# Tuning a helical minibinder against bacterial ferritin

The starting design was a 65-residue minibinder that laid its first and fourth helices across a helical face of a bacterial ferritin. The structures here were modeled rather than measured, so every effect on binding is a prediction.

Target sequence: MDAQEVCYTREGAISKAIEMETESFSTYQKAYQQIKERRARELAKELALDELEHKYTLEKAFFEETVALHDSGDKEGPTMKLSMLLEDKPLGPNATDQDLMIHSIHEEKRAVDFYKAMATQCVGAPMEAMFKRLSKDEESHLARLETLYEDIYMKDM

Starting binder: MSRELRREVASIILEALFDRGYDEDEVAELLKRKGYPDSVVDALYDGDPELYQLIREIKRQVLAQ

The predicted pose of the binder on its target:
């Protein structure tokens, strides 16, 4: 989704966010079900659950006009910008474990950018605070995926 | 129950659904085998509104696949 083309209402921004979280959950489900490397499987499960908590937060904001923000406890490290180095391939039935991790890195990068854009466009607490926090959570996801990707696939380079 | 414990239980339910589908009695037995107290097991049936909503969301997402 190109955020520059969208003039979001509150409902529109939340609806697109829910759609994005739903797609990310599906990617992490597939990653959990397919990936053999244990650390990557466990991370996919953790991130799938995080995406559901994000979706729940967004749904409450949409229907109840309340925002519950949870401290994840994670501190993000610097990201490695691997999405700039790694080509995202379509996920077909032949996608490898590595392909799934690269795709997940790209999805998280898009999520970070989307939530940053929404925080700029959805002025006013609590919506602005919510989108800033979601962006920060996705940056933590991206950093964790990139660190693990480097550890699994780039140590022999 | 605390958010951390709720999240542990949700993770177990998510695994069950990813692997073979959700059966409340099977998950309750799994929680008992893992050593969770009866109050946590009972939460699956009548207990914690936030756990109920999380379980419902997990089922909705997984079954939509």

On the binder's first helix, Arg3 and Arg7 paired with the target's acidic patch at Asp50 and Glu53. Further along, Ser11 and Glu15 engaged target Lys45, while Leu14 and Phe18 rested on target Phe25, with Phe18 also reaching Gln29 and Tyr32. The fourth helix covered target Phe25, Leu52 and Tyr56 and formed salt bridges to Lys55 and Glu59.

Each candidate was built from, and compared with, the best design so far, called the parent sequence. Mutations always refer to the binder.

## Candidate 1: R7Q/Q65L

Binding to the target under R7Q/Q65L was predicted to be severely impaired, and no reliable pose emerged. Binder Arg7 had lain against target Leu49 and bridged Asp50 and Glu53, while Gln65 had hydrogen-bonded to target Ser26. Glutamine cannot form salt bridges, so the lost charge was a plausible cause, though neither mutation was tested alone.

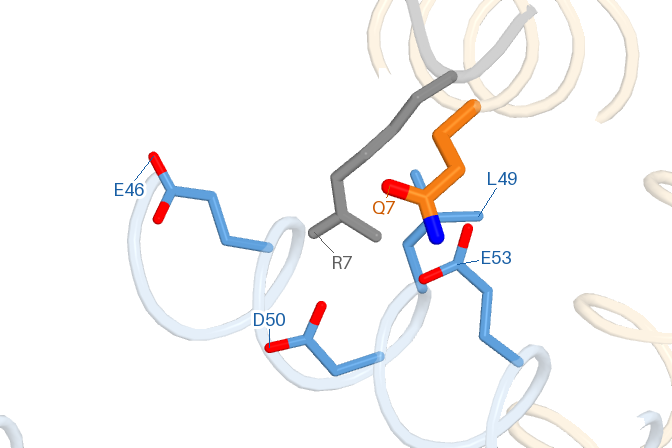
R7Q laid onto the parent's pose near target Leu49, Asp50 and Glu53, with the old side chain gray, the new one orange and target residues blue. Dashes in these pictures mark polar contacts in a single prediction; a bond that most other predictions lack is treated as absent in the text.

## Candidate 2: E15R/V62G

Due to E15R/V62G, the modeled interaction was undermined, leaving the binder's placement uncertain. Binder Glu15 had paired with target Lys45, and Val62 had touched target Phe25. Arginine could have repelled that lysine, and glycine both removes a side chain and tends to loosen a helix, so either might have been responsible.

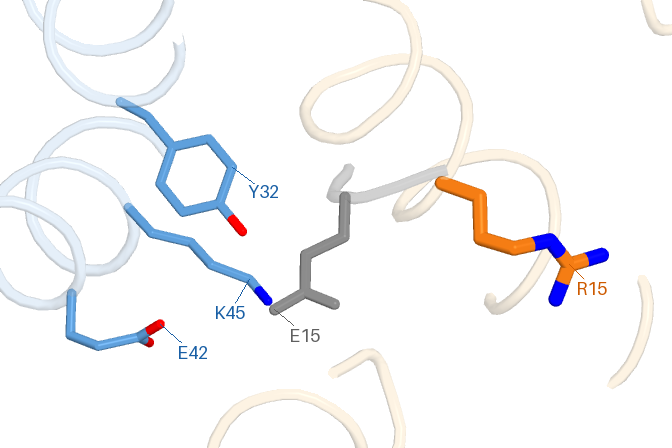
E15R beside target Tyr32, Glu42 and Lys45.

## Candidate 3: F18L/Q65L

With F18L/Q65L in the binder, the complex was expected to be about as stable as before, so the parent sequence stayed. Leu18 lost the phenylalanine's contact with target Phe25 but still lay against Gln29 and Tyr32. Leu65 gave up the hydrogen bond to target Ser26. That this was tolerated pointed to R7Q as the likelier problem in candidate 1.

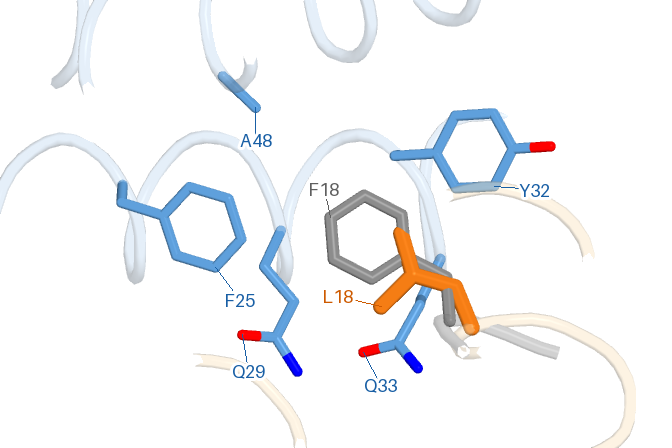
F18L among target Phe25, Gln29, Tyr32 and Gln33.

## Candidate 4: A10Q/R60M

It seemed from the model that A10Q/R60M left affinity about where it was, and the pair was not kept. The pose shifted, with Gln10 touching target Leu52 where alanine had touched Leu49. Met60 shed both a salt bridge to target Glu59 and a like-charge approach to Lys55. Binder Arg6 replaced Arg7 as a partner of target Glu53, so gains and losses may have canceled.

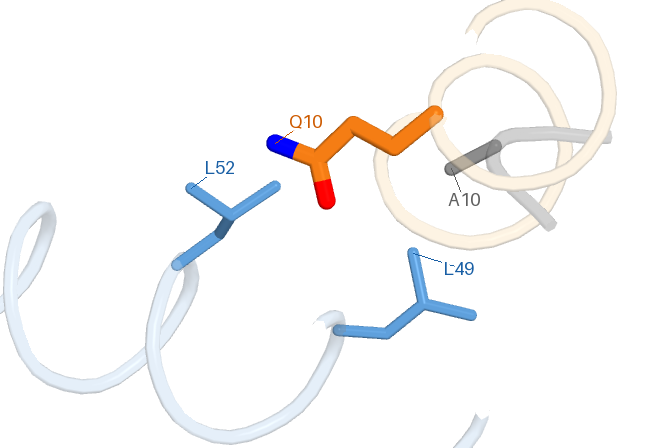
A10Q next to target Leu49 and Leu52.

## Candidate 5: R7N/D19N

Within the binder, the R7N/D19N change decreased predicted affinity, and no pose could be trusted. Binder Asp19 had only grazed target Tyr32, whereas Arg7 had been tied to target Asp50 and Glu53. Again the suspicion fell on placing a neutral amide opposite an acidic patch.

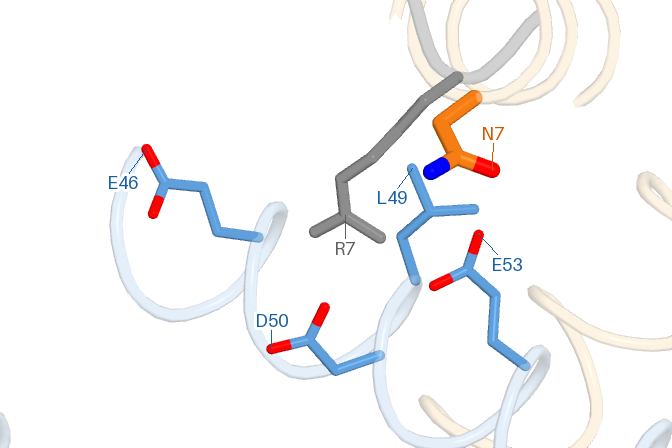
R7N overlaid on the parent's pose, facing target Glu46, Leu49, Asp50 and Glu53.

## Candidate 6: E15Q/I58V

Under E15Q/I58V, modeled binding was essentially preserved, and the parent sequence was unchanged. Gln15 traded the salt bridge to target Lys45 for a hydrogen bond and no longer set a negative charge near target Glu42, which may have been an even exchange. Val58 touched target Leu52 just as isoleucine had.

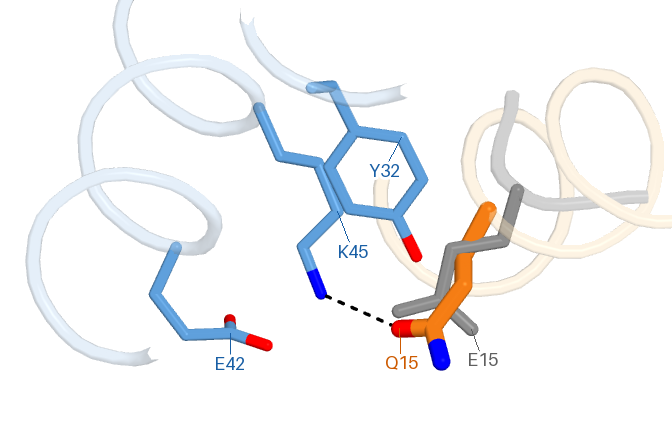
E15Q with target Tyr32, Glu42 and Lys45.

## Candidate 7: L14F/F18Y

Due to L14F/F18Y, the predicted interaction was reinforced, and this candidate became the parent sequence. Binder Leu14 had reached only target Phe25, but Phe14 also met Gln29, Tyr32, Lys45, Ala48 and Leu49. Tyr18 left target Phe25 and settled against Gln29, Tyr32 and Gln33, while binder Asp19 gained a hydrogen bond to target Tyr32 and a salt bridge to Arg41. The larger ring at 14 probably filled a partly empty pocket, although the mutations were not separated.

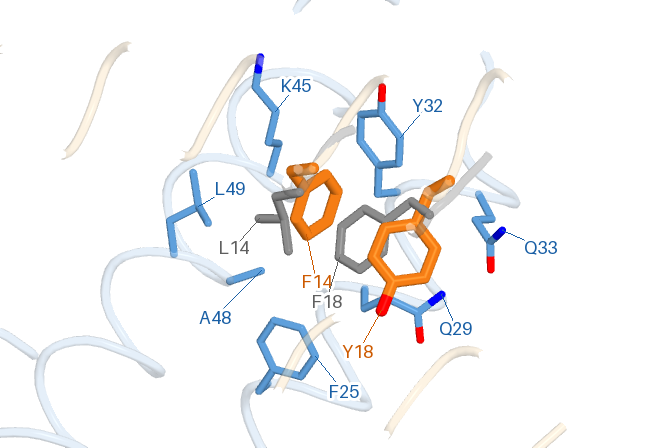
L14F and F18Y amid target Phe25, Gln29, Tyr32, Gln33, Lys45, Ala48 and Leu49.

## Candidate 8: F14R/Y18H

Once the binder acquired F14R/Y18H, the complex was predicted to be far less stable, with no dependable pose. Arginine would have put a charge into the largely nonpolar pocket that Phe14 occupied, close to target Lys45. Histidine also offered a smaller ring than Tyr18 for covering target Tyr32 and Gln33.

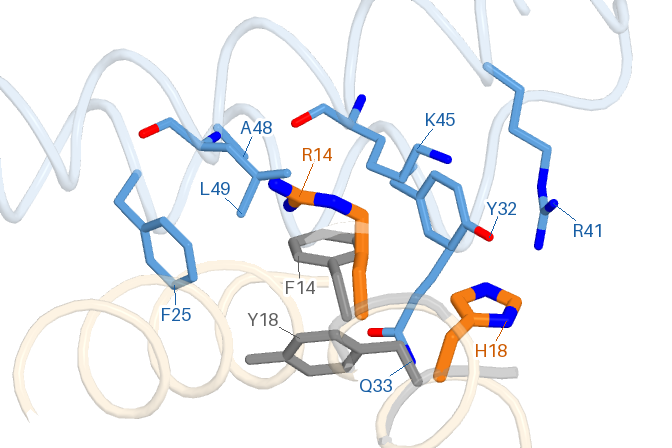
F14R and Y18H laid onto the parent's pose, near target Phe25, Tyr32, Gln33 and Lys45.

## Candidate 9: V41I/E50Y/Q53R

It appeared that V41I/E50Y/Q53R left predicted affinity much higher, and all three mutations were carried forward. Binder Glu50 had sat unfavorably close to target Glu53. Tyr50 instead lay against target Leu52 and Glu53 and hydrogen-bonded to the backbone of Leu49. Binder Arg53 kept the glutamine's contact with target Tyr56 and added a salt bridge to Glu59. Both changes plausibly suited this acidic stretch, while position 41 had no lasting contact before or after.

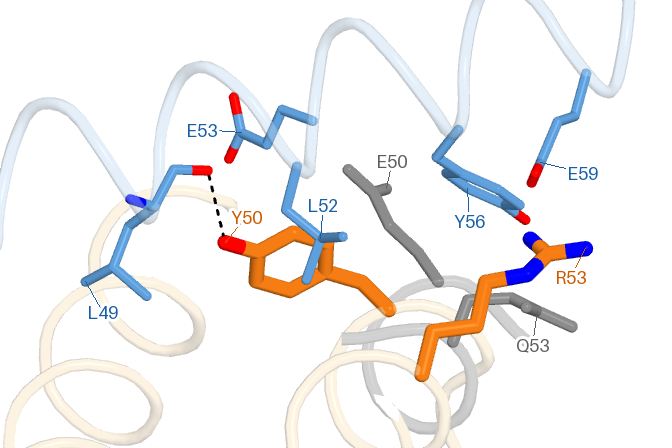
E50Y and Q53R against target Leu49, Leu52, Glu53, Tyr56 and Glu59.

## Candidate 10: D19L/R53K

The D19L/R53K change sharply decreased the binder's computed affinity. Lys53 kept the arginine's contacts with target Tyr56 and Glu59. Leu19 still touched target Tyr32, but lost the hydrogen bond to it and the salt bridge to Arg41. Those polar links were the more evident loss, though a cost from lysine could not be excluded.

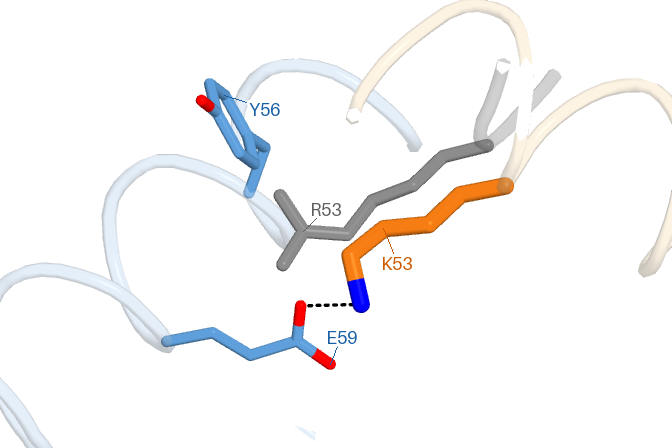
R53K beside target Tyr56 and Glu59.

## Candidate 11: Y18F/R53H

Binding under Y18F/R53H was predicted to be impaired. Phe18 regained contact with target Phe25 but lost the hydrogen bond that Tyr18 had by then formed with Gln29, and binder Asp19 lost its bond to target Tyr32. His53, shorter than arginine and mostly uncharged, held neither target Tyr56 nor Glu59. Either site could have accounted for the decline.

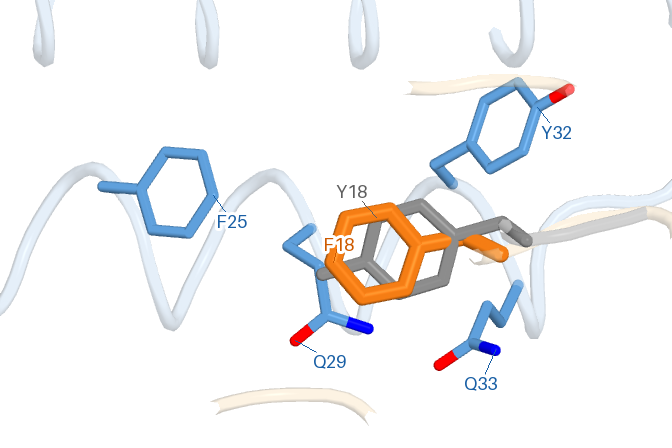
Y18F with target Phe25, Gln29, Tyr32 and Gln33.

## Candidate 12: Y50F/R53Q

Due to Y50F/R53Q, the computed interaction was undermined. Phe50 still rested on target Leu52 and Glu53, but had no hydroxyl to bond to the Leu49 backbone. Gln53 reduced the salt bridge with target Glu59 to a hydrogen bond and left Tyr56, while binder Glu57 lost its pairing with target Lys55. Ring packing alone seemed unable to replace these polar contacts.

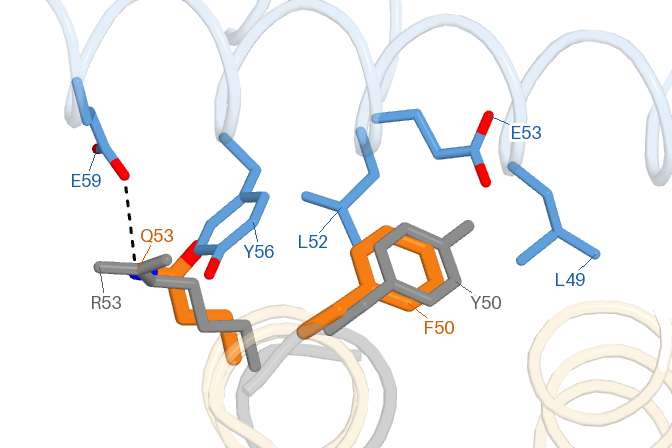
Y50F and R53Q near target Leu49, Leu52, Glu53, Tyr56 and Glu59.

## Candidate 13: S11E/Q61R

With S11E/Q61R, the complex was expected to be much less stable. Glu11 turned serine's hydrogen bond to target Lys45 into a salt bridge, but also approached the like-charged Glu42. Binder Gln61 had nestled against target Phe25, Ser26 and Gln29, hydrogen-bonding to the latter two, whereas Arg61 kept only the bond to Gln29. The new salt bridge apparently could not make up for the rest.

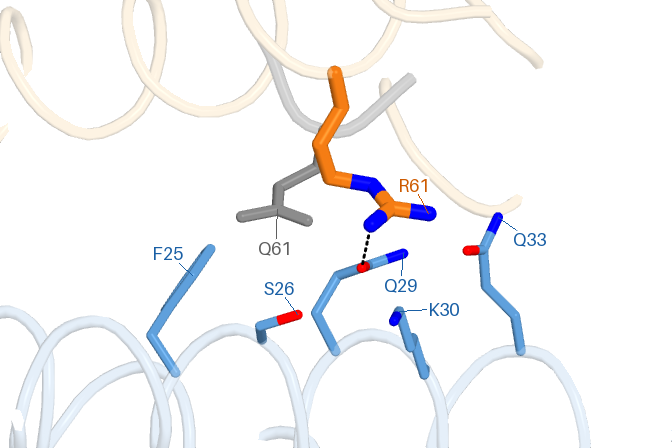
Q61R by target Phe25, Ser26, Gln29 and Gln33.

## Candidate 14: P49G/V62L

It seemed that P49G/V62L left modeled affinity higher, making this the new parent sequence. Gly49 only brushed target Tyr56, which proline had rested on, and Leu62 only grazed target Gln33, where valine had lacked a steady partner. These contacts did not explain the gain. However, binder Tyr50 now reached target Tyr56 and Gln65 bonded to target Gln33, so a more flexible loop may have helped the fourth helix settle.

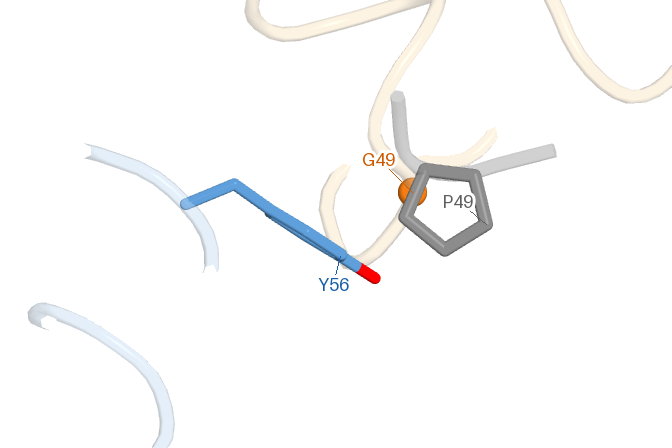
P49G next to target Tyr56.

## Candidate 15: S11R/F14Y/R60M

Within the binder, S11R/F14Y/R60M greatly decreased predicted affinity, and no convincing pose remained. Arg11 would have faced the positive target Lys45 to which serine had bonded, and Tyr14 would have pushed a hydroxyl into the pocket around target Phe25. Binder Arg60 had hardly touched target Thr22, and methionine there had been tolerated in candidate 4, so the first two mutations were likelier causes.

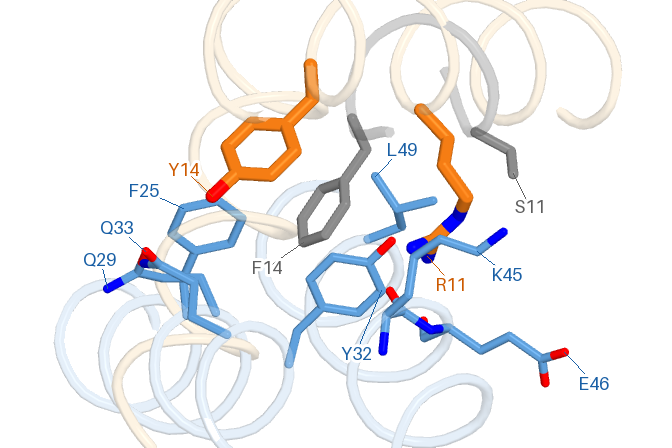
F14Y and S11R overlaid on the parent's pose, near target Phe25, Tyr32, Lys45 and Leu49.

## Candidate 16: R7K/I58L/L62A

Under R7K/I58L/L62A, modeled binding was impaired. Lys7 kept the salt bridge to target Asp50 but lost arginine's contact with Leu49 and its hydrogen bond to the Glu46 backbone. Leu58 leaned more firmly on target Phe25, while binder Phe14 lost touch with that ring and with Gln29. Ala62 made no lasting contact. Charge alone may have been insufficient at position 7, or Leu58 may have disturbed the pocket.

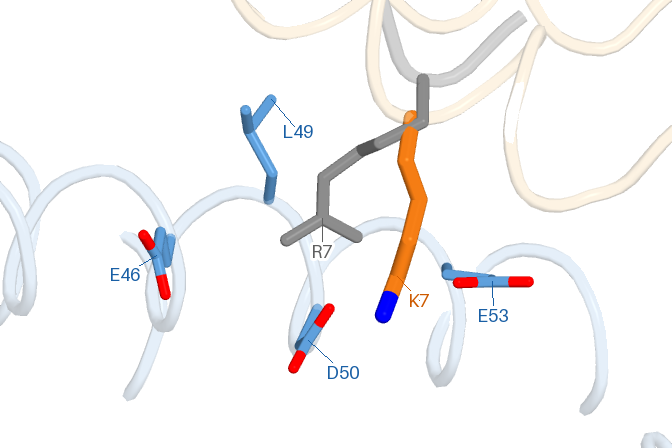
R7K facing target Glu46, Leu49, Asp50 and Glu53.

## Candidate 17: E15V/L62Q

Following E15V/L62Q, the predicted interaction was largely undisturbed, and the parent sequence stayed. Val15 only skimmed target Tyr32 and Lys45, giving up both the salt bridge and the repulsion from Glu42. Gln62 lost leucine's faint contact with target Gln33. As in candidate 6, the charge at binder position 15 looked dispensable.

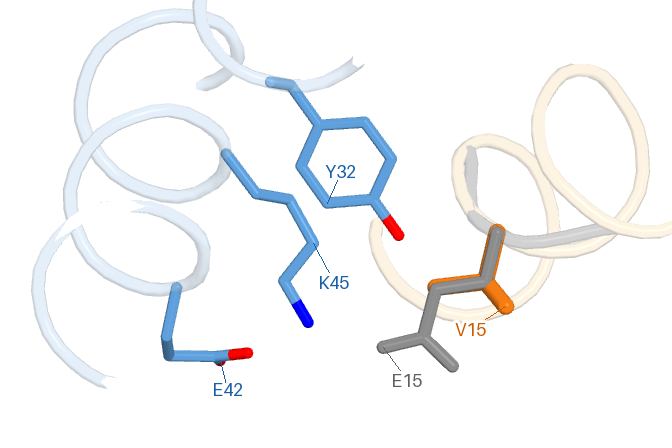
E15V near target Tyr32, Glu42 and Lys45.

## Candidate 18: Y50K/R60Y

Once the binder carried Y50K/R60Y, the complex was predicted to be far less stable. Lys50 kept none of the tyrosine's contacts with target Leu49, Leu52, Glu53 and Tyr56, despite having a charge complementary to Glu53. Tyr60 found no steady partner, but arginine had scarcely had one, so losing the ring at 50 was the likelier cause.

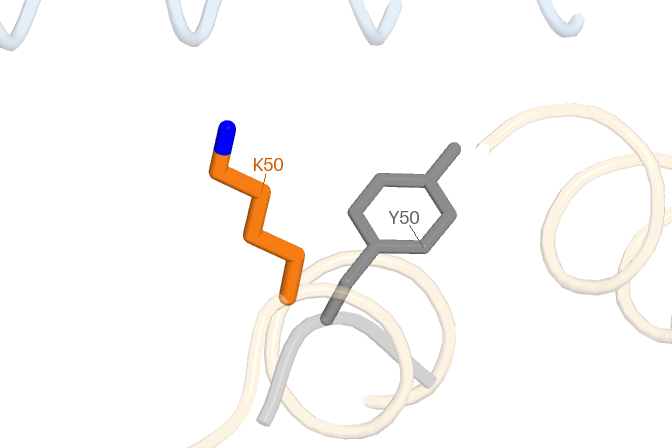
Y50K with the parent laid onto the new pose, and no target residue close enough to be drawn.

## Candidate 19: D48L/Y50L

It appeared that D48L/Y50L left computed affinity much lower. Binder Asp48 had made a backbone hydrogen bond with target Tyr56, whereas Leu48 merely grazed target Leu52. Leu50 held none of the tyrosine's contacts, the pose shifted, and binder Arg53 came off target Tyr56. A nonpolar side chain alone did not seem to replace the ring.

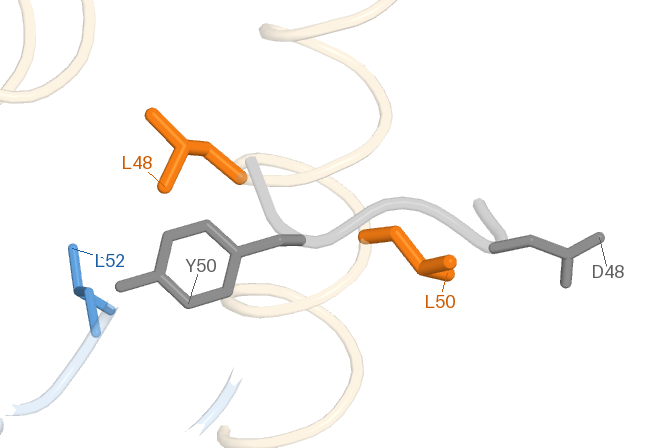
Y50L and D48L near target Leu52, with the parent laid onto the new pose.

## The final design and what this target wants

The best design was candidate 14, which carried L14F/F18Y/V41I/P49G/E50Y/Q53R/V62L. It was predicted to bind far better than the starting design, with a confidently modeled interface.

Final binder: MSRELRREVASIIFEALYDRGYDEDEVAELLKRKGYPDSVIDALYDGDGYLYRLIREIKRQLLAQ

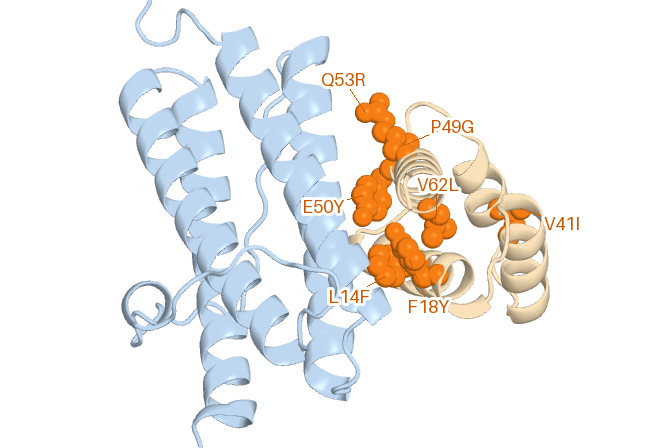
The final complex, with the target pale blue, the binder pale orange and side chains that differ from the start as orange spheres.

The predictions favored two aromatic anchors on the binder: Phe14 in the pocket lined by target Phe25, Tyr32, Ala48 and Leu49, and Tyr50 across target Leu52, Glu53 and Tyr56, with its hydroxyl available to the Leu49 backbone.

Around these, they favored binder Arg7 opposite target Asp50, Arg53 opposite target Glu59, and Asp19 paired with target Arg41 and Tyr32. Neutral hydrogen-bonding side chains suited the remaining sites, with binder Ser11 at target Lys45, Tyr18 at target Gln29, and Gln61 at target Ser26 and Gln29. Binder positions 15, 60, 62 and 65 were more forgiving.

The modeled results argued against a charge or hydroxyl at binder position 14, an acid or nonaromatic residue at 50, charged residues at 11, and giving up either arginine at 7 or 53. Since mutations always came in groups, each of these preferences remained an inference.